Q: How can a nanobody grip a site where exposed aromatic rings lie among acidic side chains? The rings favor a greasy cover, while the charges need water or polar partners. The target is a DUF7660 domain-containing protein from Rhizobiaceae.

Target sequence: MNIESVIDQQSFLEYLASIRTDFESGAVRWENTDLASYLEAMSAWLKDSAPQSEANPWKLAAFLLQAGAFYE

Starting nanobody: QWQLVESGGGLVQAGGSLRLSCTASGFTLAIYKAGWYRQTAGNEREWVAFILPLGTTEYADSVKGRFTISRDNAKNTVYLQMNSLKPEDTAVYYCATSRRRGTGPIPDNAYWGQGTPVTVSS

Predicted structure:
């Protein structure tokens, strides 16, 4: 699912399901595969990306999920 | 490995337009800051524009109103639309992103493409 399409709760839930499926299938290899590393990557990304004025909160949440998985 | 490949450069008359592309491979560009720089012979690279993950853009004063940076996350690509080109825009244009984690604007540890030459003739 294209992250740019996330604008509301429904599209966020669809995005969340898609990344779960990608992880479970092994089709996409995450950089951060334990919870501590995942949470740390989300925090680092948000700190590095501030300020985020006028960001849609659902889109921001989708970016955080992607950053948790892949931000190095 | 992380790779950035620029394309779209060439020769154009003053007043003309060009669209540069920068395609990333080996990583998801969407979650990283991305930007364009340019360099003329004997000079340091000059910042042109950058775009943040959620769409905030900034431009150098010399290009503001003429250049537009954008990205297409589905194609893992950043663009620079250059309009109203002037001979002083002649340079090699580089796309750049943070190598991995970084703070602030695109920093000294930026990851760079190979460059695409742009020549604007009078």
């Amino acid at each position: 699912m294209n992250i740019e399409s996330v604008i509301d709760q429904q599209s966020f839930l669809e995005y969340l399901a898609s990344i779960r499926t990608d992880f479970e299938s092994g089709a996409v290899r995450w950089e951060n595969t334990d919870l501590a590393s995942y949470l740390e990557a989300m925090s680092a990304w948000l700190k590095d990306s501030a300020p985020q004025s006028e960001a849609n909160p659902w889109k921001l949440a989708a970016f955080l999920l992607q950053a948790g998985a892949f931000y190095e | 490995q992380w790779q950035l490949v620029e394309s779209g450069g060439g020769l154009v008359q003053a007043g003309g337009s060009l669209r540069l592309s920068c395609t990333a491979s080996g990583f998801t560009l969407a979650i990283y800051k991305a930007g364009w720089y340019r360099q003329t012979a004997g000079n340091e690279r000059e910042w042109v524009a950058f775009i943040l993950p959620l769409g905030t853009t900034e431009y150098a004063d010399s290009v503001k109103g003429r250049f537009t940076i954008s990205r297409d996350n589905a194609k893992n690509t950043v663009y620079l639309q250059m309009n109203s080109l002037k001979p002083e825009d002649t340079a090699v244009y580089y796309c750049a992103t943070s190598r991995r984690r970084g703070t602030g604007p695109i920093p000294d540890n930026a990851y760079w493409g190979q460059g695409t030459p742009v020549t604007v003739s009078s």

A: We can compare each design with the incumbent, the best so far. All structures and outcomes here are computed predictions, with no laboratory measurement behind them. Numbering runs sequentially along each chain, without an antibody scheme, and substitutions are always in the binder.

Q: What about alanine 30 to methionine with proline 53 to methionine? Ala30 in CDR1 grazes target Phe63, and Pro53 in CDR2 rests on target Trp45.

A: Predicted affinity falls. No reliable pose emerges, so contacts cannot explain why, though either longer side chain might crowd the rings.

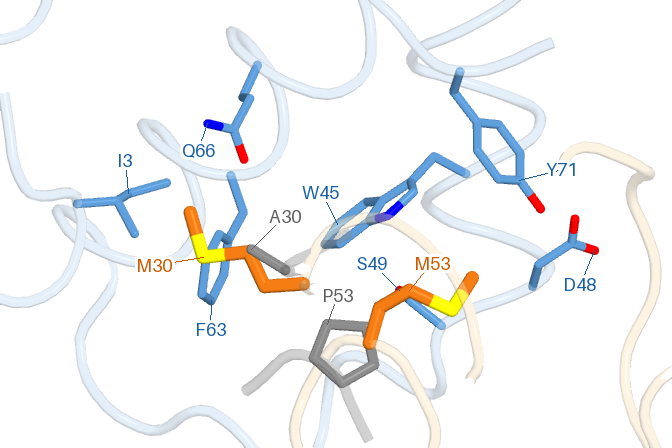
Alanine 30 and proline 53 to methionine, with old side chains gray, new ones orange, and target residues, including Trp45 and Phe63, blue. Only one of the repeated predictions is pictured each time, with dashes for its possible hydrogen bonds; the text counts only contacts that most of the models share.

Q: And isoleucine 31 to threonine with glycine 102 to threonine? Ile31 contacts target Trp45, Phe63 and Gln66, its backbone hydrogen-bonding to Trp45. In CDR3, the Gly102 backbone bonds to target Asp48.

A: This design is predicted to bind more weakly, and its placement is uncertain. Lost hydrophobic surface or reduced backbone freedom could be responsible.

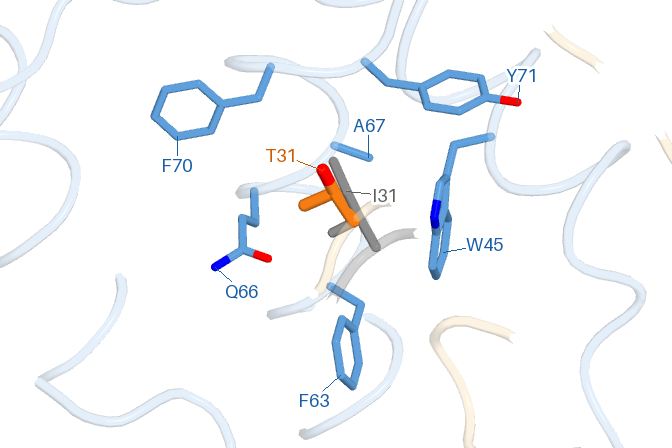
Isoleucine 31 to threonine, with target Trp45, Phe63 and Gln66.

Q: Suppose proline 53 to methionine, beside target Trp45, comes with threonine 103 to glutamate? Thr103 only brushes target Asp48.

A: Predicted affinity is about unchanged, and the incumbent stays. Met53 reaches target Trp45, Asp48 and Ser49, while Glu103 finds no steady partner. That tolerance casts suspicion on Met30 in the earlier pair, without isolating it.

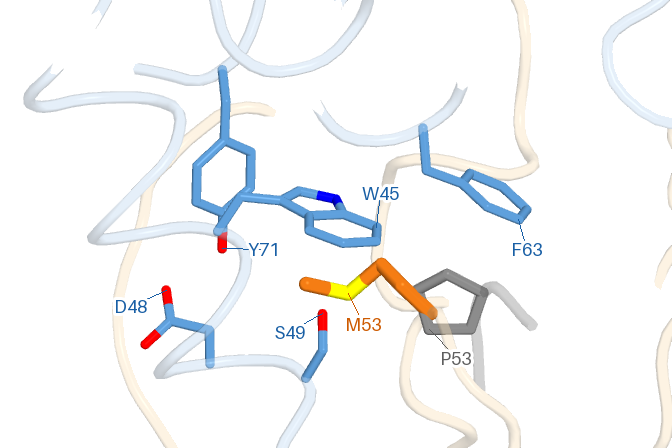
Proline 53 to methionine, with target Trp45, Asp48 and Ser49.

Q: What of isoleucine 31 to glutamine with glycine 102 to tyrosine, at those same contacts with the target's aromatic patch and Asp48?

A: The pair is predicted to diminish binding sharply, leaving no dependable pose. A polar amide may suit the patch poorly, or the loop may lack room for tyrosine.

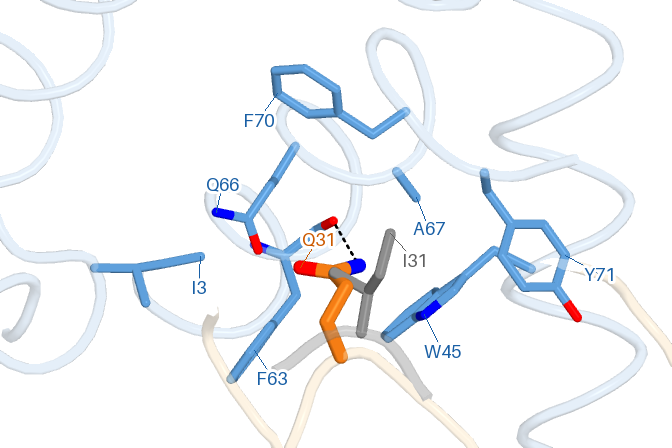
Isoleucine 31 to glutamine, with target Trp45, Phe63 and Tyr71.

Q: Within CDR3, how about arginine 99 to lysine with arginine 101 to glycine? Arg99 has no steady contact. Arg101 forms a salt bridge with target Glu40 and touches Ala44, Tyr71 and Glu72.

A: Predicted affinity rises, making this the incumbent. Lys99 gains a salt bridge and a backbone hydrogen bond with target Glu72. The Gly101 backbone bonds to target Tyr71, while Gly102 releases Asp48. Binder Arg100 now pairs with Glu40, so glycine may let its neighbor settle into that role.

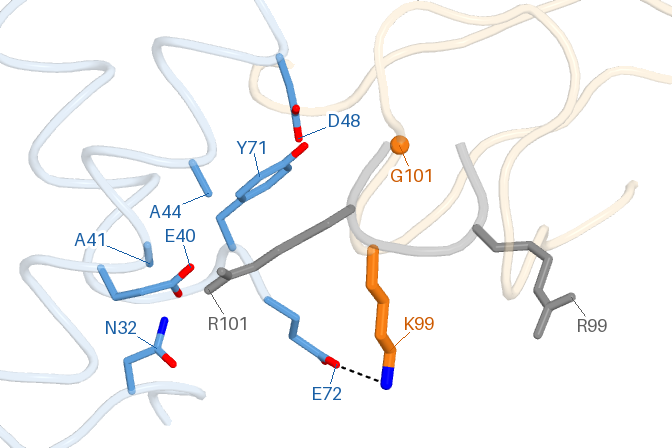
Arginine 99 to lysine and arginine 101 to glycine, with target Glu40, Tyr71 and Glu72.

Q: What does lysine 99 to threonine do, given that bridge to target Glu72?

A: Predicted binding hardly changes, so Lys99 stays. Thr99 still touches Glu72, and binder Trp2 and Tyr32 gain contacts there, perhaps offsetting the lost bridge.

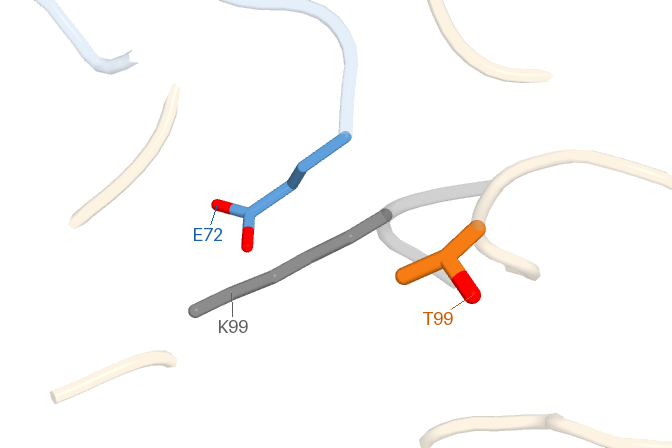
Lysine 99 to threonine, with target Glu72.

Q: And lysine 99 to arginine, at the same contact?

A: Again predicted affinity holds level, and the incumbent stands. Arg99 bridges to target Glu31 and Glu72. This design differs from the start only by Gly101, which points to that substitution as the source of the earlier gain.

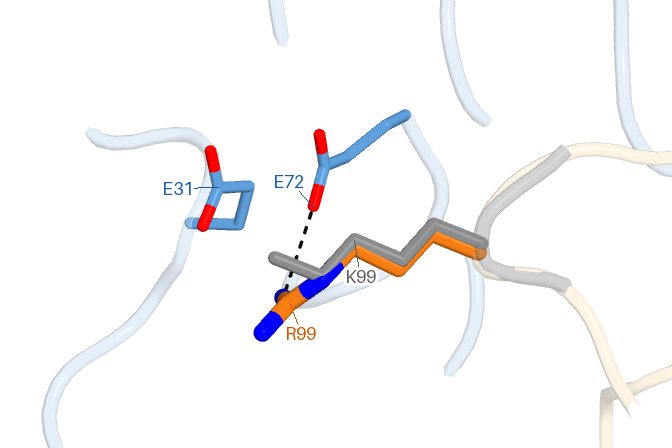
Lysine 99 to arginine, with target Glu31 and Glu72.

Q: What about threonine 28 to phenylalanine with isoleucine 31 to phenylalanine? Thr28 skims target Gln66, while Ile31 now lies against Trp45, Phe63, Gln66, Ala67 and Tyr71.

A: They are predicted to destabilize the complex. Both rings reach target Ile3, but Phe31 lacks isoleucine's packing against Trp45, Ala67 and Tyr71. Shape may matter as much as hydrophobicity.

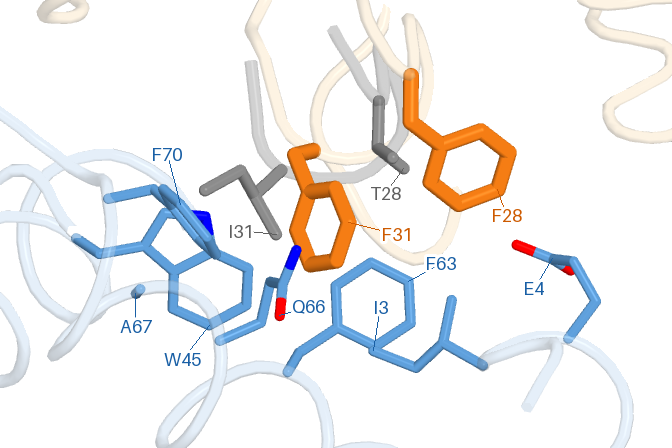
Threonine 28 and isoleucine 31 to phenylalanine, with target Ile3, Glu4 and Phe63.

Q: How about alanine 30 to proline with lysine 99 to phenylalanine? The old residues meet target Phe63 and Glu72, respectively.

A: Predicted affinity falls steeply, with no trustworthy pose. Proline might distort CDR1, or phenylalanine might fit poorly beside an acid.

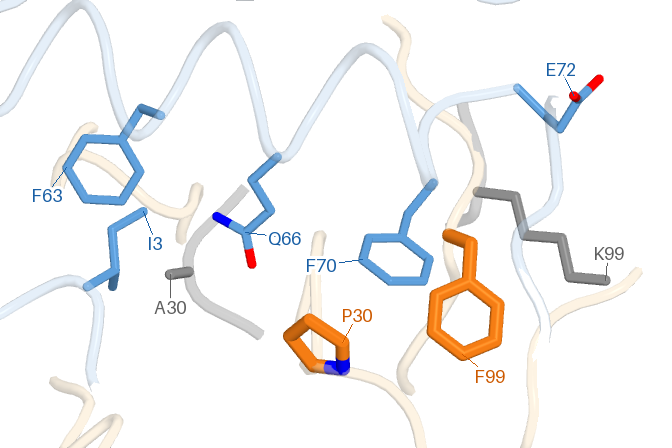
Alanine 30 to proline and lysine 99 to phenylalanine, with target Phe63 and Glu72.

Q: And tyrosine 32 to serine with arginine 100 to lysine? Both old residues touch target Tyr71, and Arg100 also bonds to Glu40 and the Glu72 backbone.

A: The design is predicted to bind far more weakly and cannot be placed confidently. Lysine keeps the charge, so the missing ring or arginine's broader hydrogen bonding probably matters.

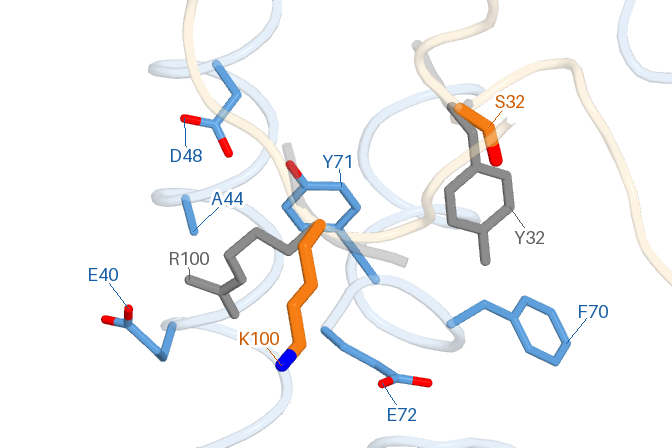
Tyrosine 32 to serine and arginine 100 to lysine, with target Glu40, Tyr71 and Glu72.

Q: What follows from isoleucine 31 to alanine with leucine 52 to arginine? Ile31 occupies the aromatic patch, and Leu52 in CDR2 touches target Ser49.

A: Predicted affinity falls a long way, and the pose is unresolved. Alanine could leave a gap, while arginine could bring charge where it is poorly accommodated.

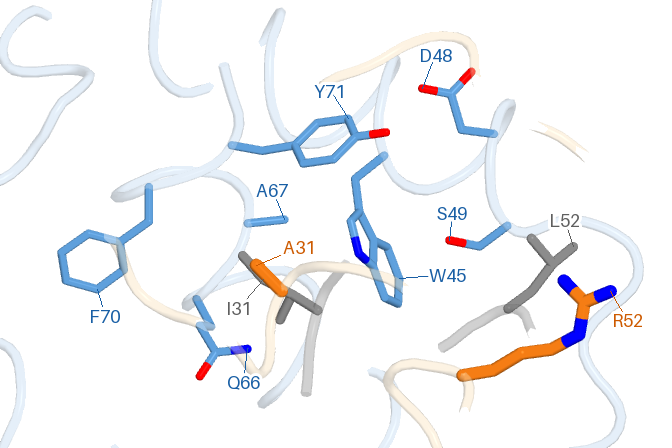
Isoleucine 31 to alanine and leucine 52 to arginine, with target Trp45 and Ser49.

Q: What about leucine 54 to glutamine with glycine 101 to methionine? Leu54 contacts target Trp45, Pro51 and Leu60, and Gly101 bonds to target Tyr71.

A: These are predicted to destabilize the complex greatly. Without a reliable pose, lost nonpolar packing and a crowded CDR3 are only possibilities.

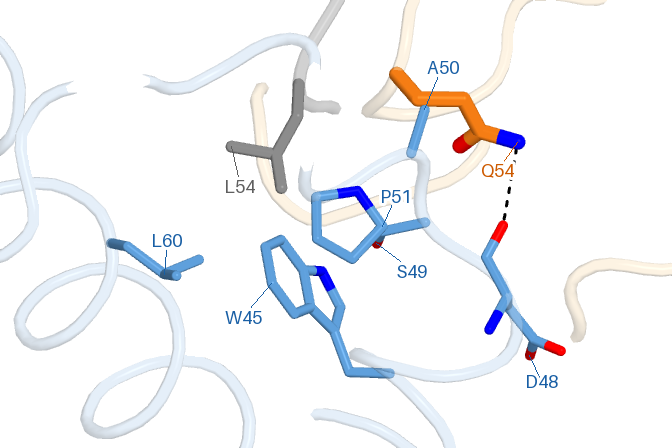
Leucine 54 to glutamine, with target Trp45, Pro51 and Leu60.

Q: And lysine 33 to isoleucine alone? This CDR1 lysine has no consistent target contact.

A: It is predicted to boost binding and joins the incumbent. Ile33 merely grazes target Asp48, but binder Tyr32 gains a bond to the Glu72 backbone, Trp2 meets Glu72, and Leu54 meets target Lys59. Some Ile31 and Gly101 contacts disappear. The benefit looks indirect, perhaps through loop shape.

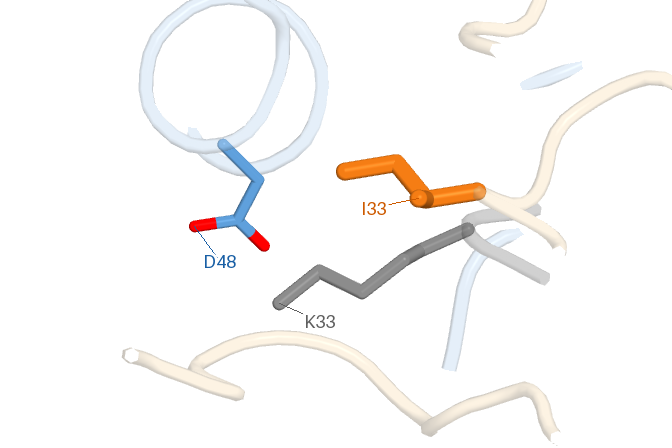
Lysine 33 to isoleucine, with target Asp48.

Q: What happens with lysine 99 to arginine and glycine 101 to arginine? Lys99 pairs with target Glu72, and the Gly101 backbone now bonds to target Asp48.

A: Predicted affinity falls sharply. Arg101 takes target Glu40, Arg100 loses that bridge, and Arg99 scarcely reaches Glu72. Since Arg99 is tolerated earlier, competition between the arginines at 100 and 101 seems the likelier cause.

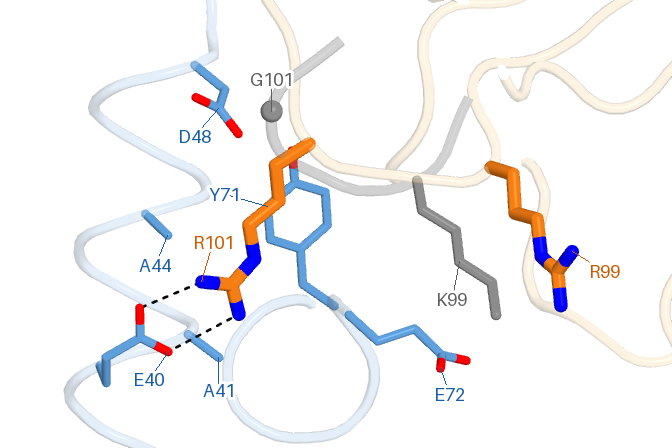
Lysine 99 and glycine 101 to arginine, with target Glu40, Tyr71 and Glu72.

Q: How about arginine 100 to asparagine with glycine 101 to proline? Arg100 spans target Glu40, Ala41, Ala44, Tyr71 and Glu72, next to glycine's bond with Asp48.

A: The pair is predicted to diminish binding. Both new residues only brush the target around Asp48, and Lys99 loses its salt bridge, suggesting that CDR3 loses its hold on the glutamates.

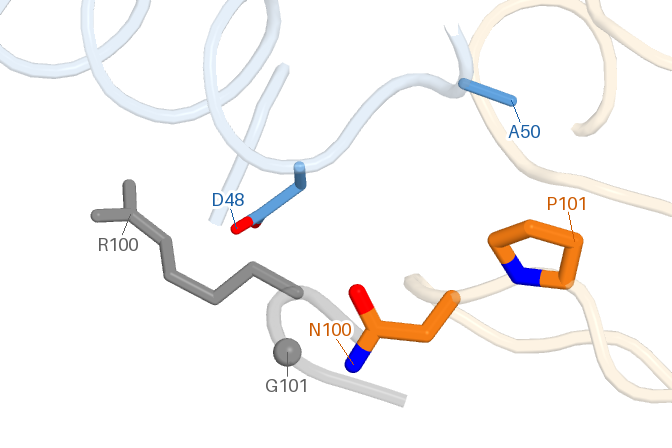
Arginine 100 to asparagine and glycine 101 to proline, with target Asp48 and Ala50 and the old binder laid onto the new pose.

Q: And tyrosine 32 to phenylalanine with leucine 52 to methionine? Tyr32 rests on target Tyr71 and hydrogen-bonds to the Phe70 and Glu72 backbone. Leu52 currently lacks a steady partner.

A: This design is predicted to bind much more weakly. Met52 touches target Ser49, while Phe32 keeps the ring contact without the hydrogen bonds. The missing hydroxyl is a plausible cause, though not isolated.

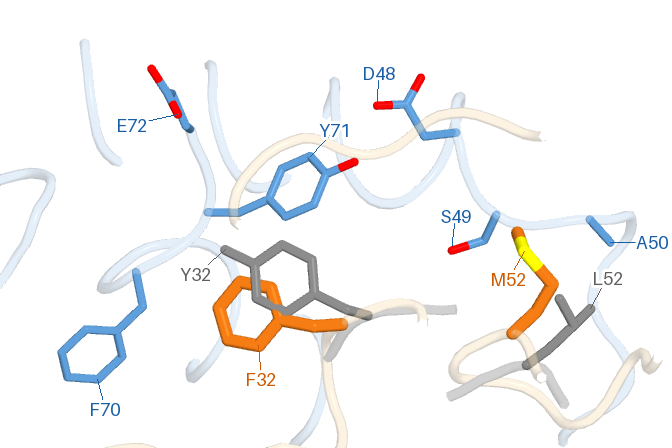
Tyrosine 32 to phenylalanine and leucine 52 to methionine, with target Ser49, Phe70, Tyr71 and Glu72.

Q: What of tyrosine 32 to serine with arginine 100 to methionine? Both old residues hold the target's terminal Tyr71 and Glu72, and Arg100 bridges to Glu40.

A: Predicted affinity falls heavily, and no convincing pose remains. Removing both ring and charge probably undoes the grip on the target's tail.

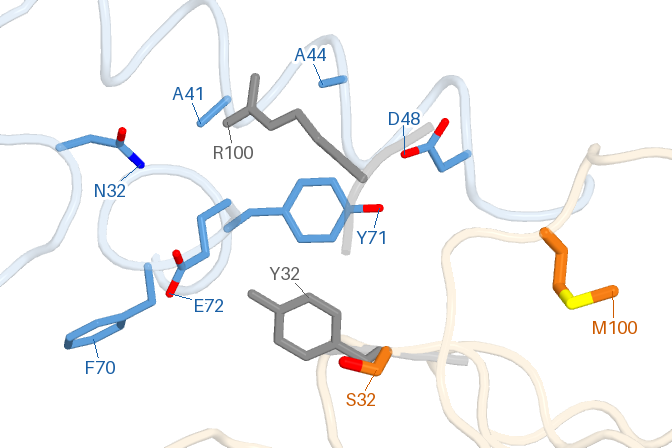
Tyrosine 32 to serine and arginine 100 to methionine, laid onto the earlier pose, with target Ala44, Tyr71 and Glu72.

Q: What about leucine 29 to phenylalanine with leucine 52 to phenylalanine? Neither leucine touches the target consistently.

A: Together they are predicted to stabilize the complex, and both carry forward. Phe52 lies against target Ser49, binder Thr28 gains target Gln66 and Phe70, and Ile31 regains Ala67. Phe29 makes no steady contact but might reshape CDR1 from within, so either ring could contribute.

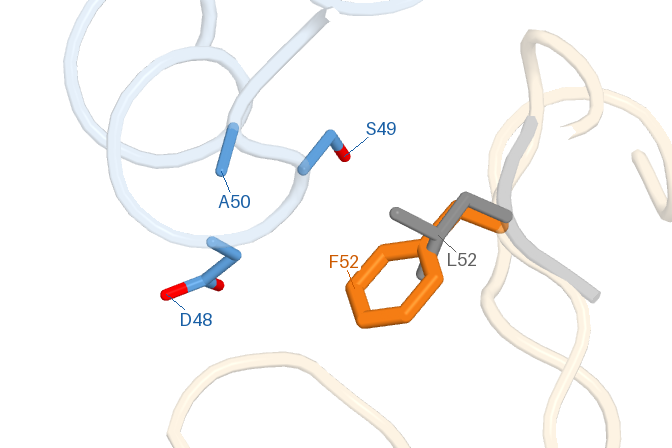
Leucine 52 to phenylalanine, with target Asp48, Ser49 and Ala50.

Q: And isoleucine 31 to alanine with lysine 99 to methionine? Ile31 nestles against target Gln66, Ala67, Phe70 and Tyr71, while Lys99 pairs with Glu72.

A: They are predicted to diminish binding greatly. The pose changes, with Ala31 against target Phe63 and Met99 against Trp45, Gln66, Phe70 and Tyr71. Methionine may be drawn into the patch that isoleucine vacates.

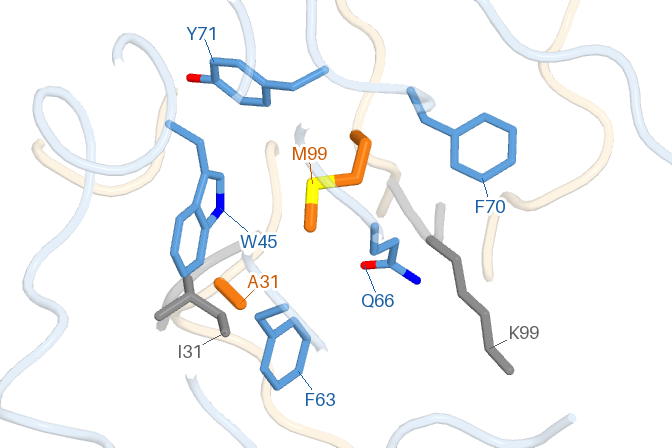
Isoleucine 31 to alanine and lysine 99 to methionine, with target Trp45, Phe63 and Phe70 and the old binder laid onto the new pose.

Q: Which design comes out best overall?

A: The one carrying Phe29, Ile33, Phe52, Lys99 and Gly101. It is predicted to bind far more tightly than the start, with moderate confidence in the modelled interface.

Its sequence: QWQLVESGGGLVQAGGSLRLSCTASGFTFAIYIAGWYRQTAGNEREWVAFIFPLGTTEYADSVKGRFTISRDNAKNTVYLQMNSLKPEDTAVYYCATSKRGGTGPIPDNAYWGQGTPVTVSS

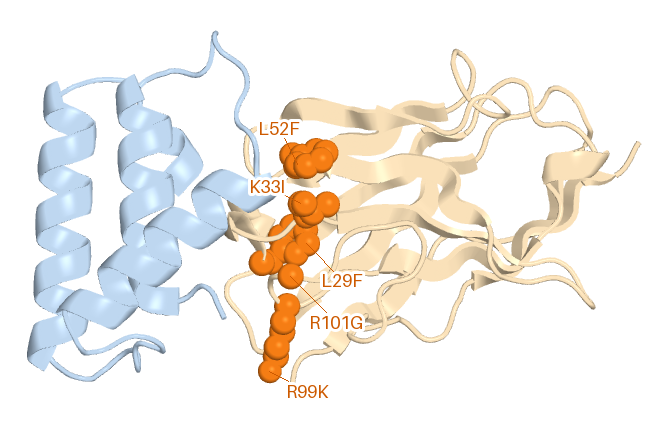
The final complex, with the target pale blue, the binder pale orange and side chains differing from the start as orange spheres.

Q: So what does this target want from a binder?

A: The predictions favor a branched hydrophobic Ile31 on the aromatic patch, Tyr32 offering a ring and hydroxyl to the target's tail, and Arg100 reaching target Glu40 with flexible Gly101 beside it. In CDR2, nonpolar Phe52, Pro53 and Leu54 cover the surface around target Ser49, Trp45 and Phe63. Isoleucine is preferred to lysine at binder position 33, while 99 tolerates lysine, arginine or threonine.

They disfavor designs that shrink, enlarge or polarize Ile31, remove the Tyr32 hydroxyl, replace Arg100 or put a rival arginine beside it. Those warnings rest mostly on paired substitutions, so each residue's share remains an inference.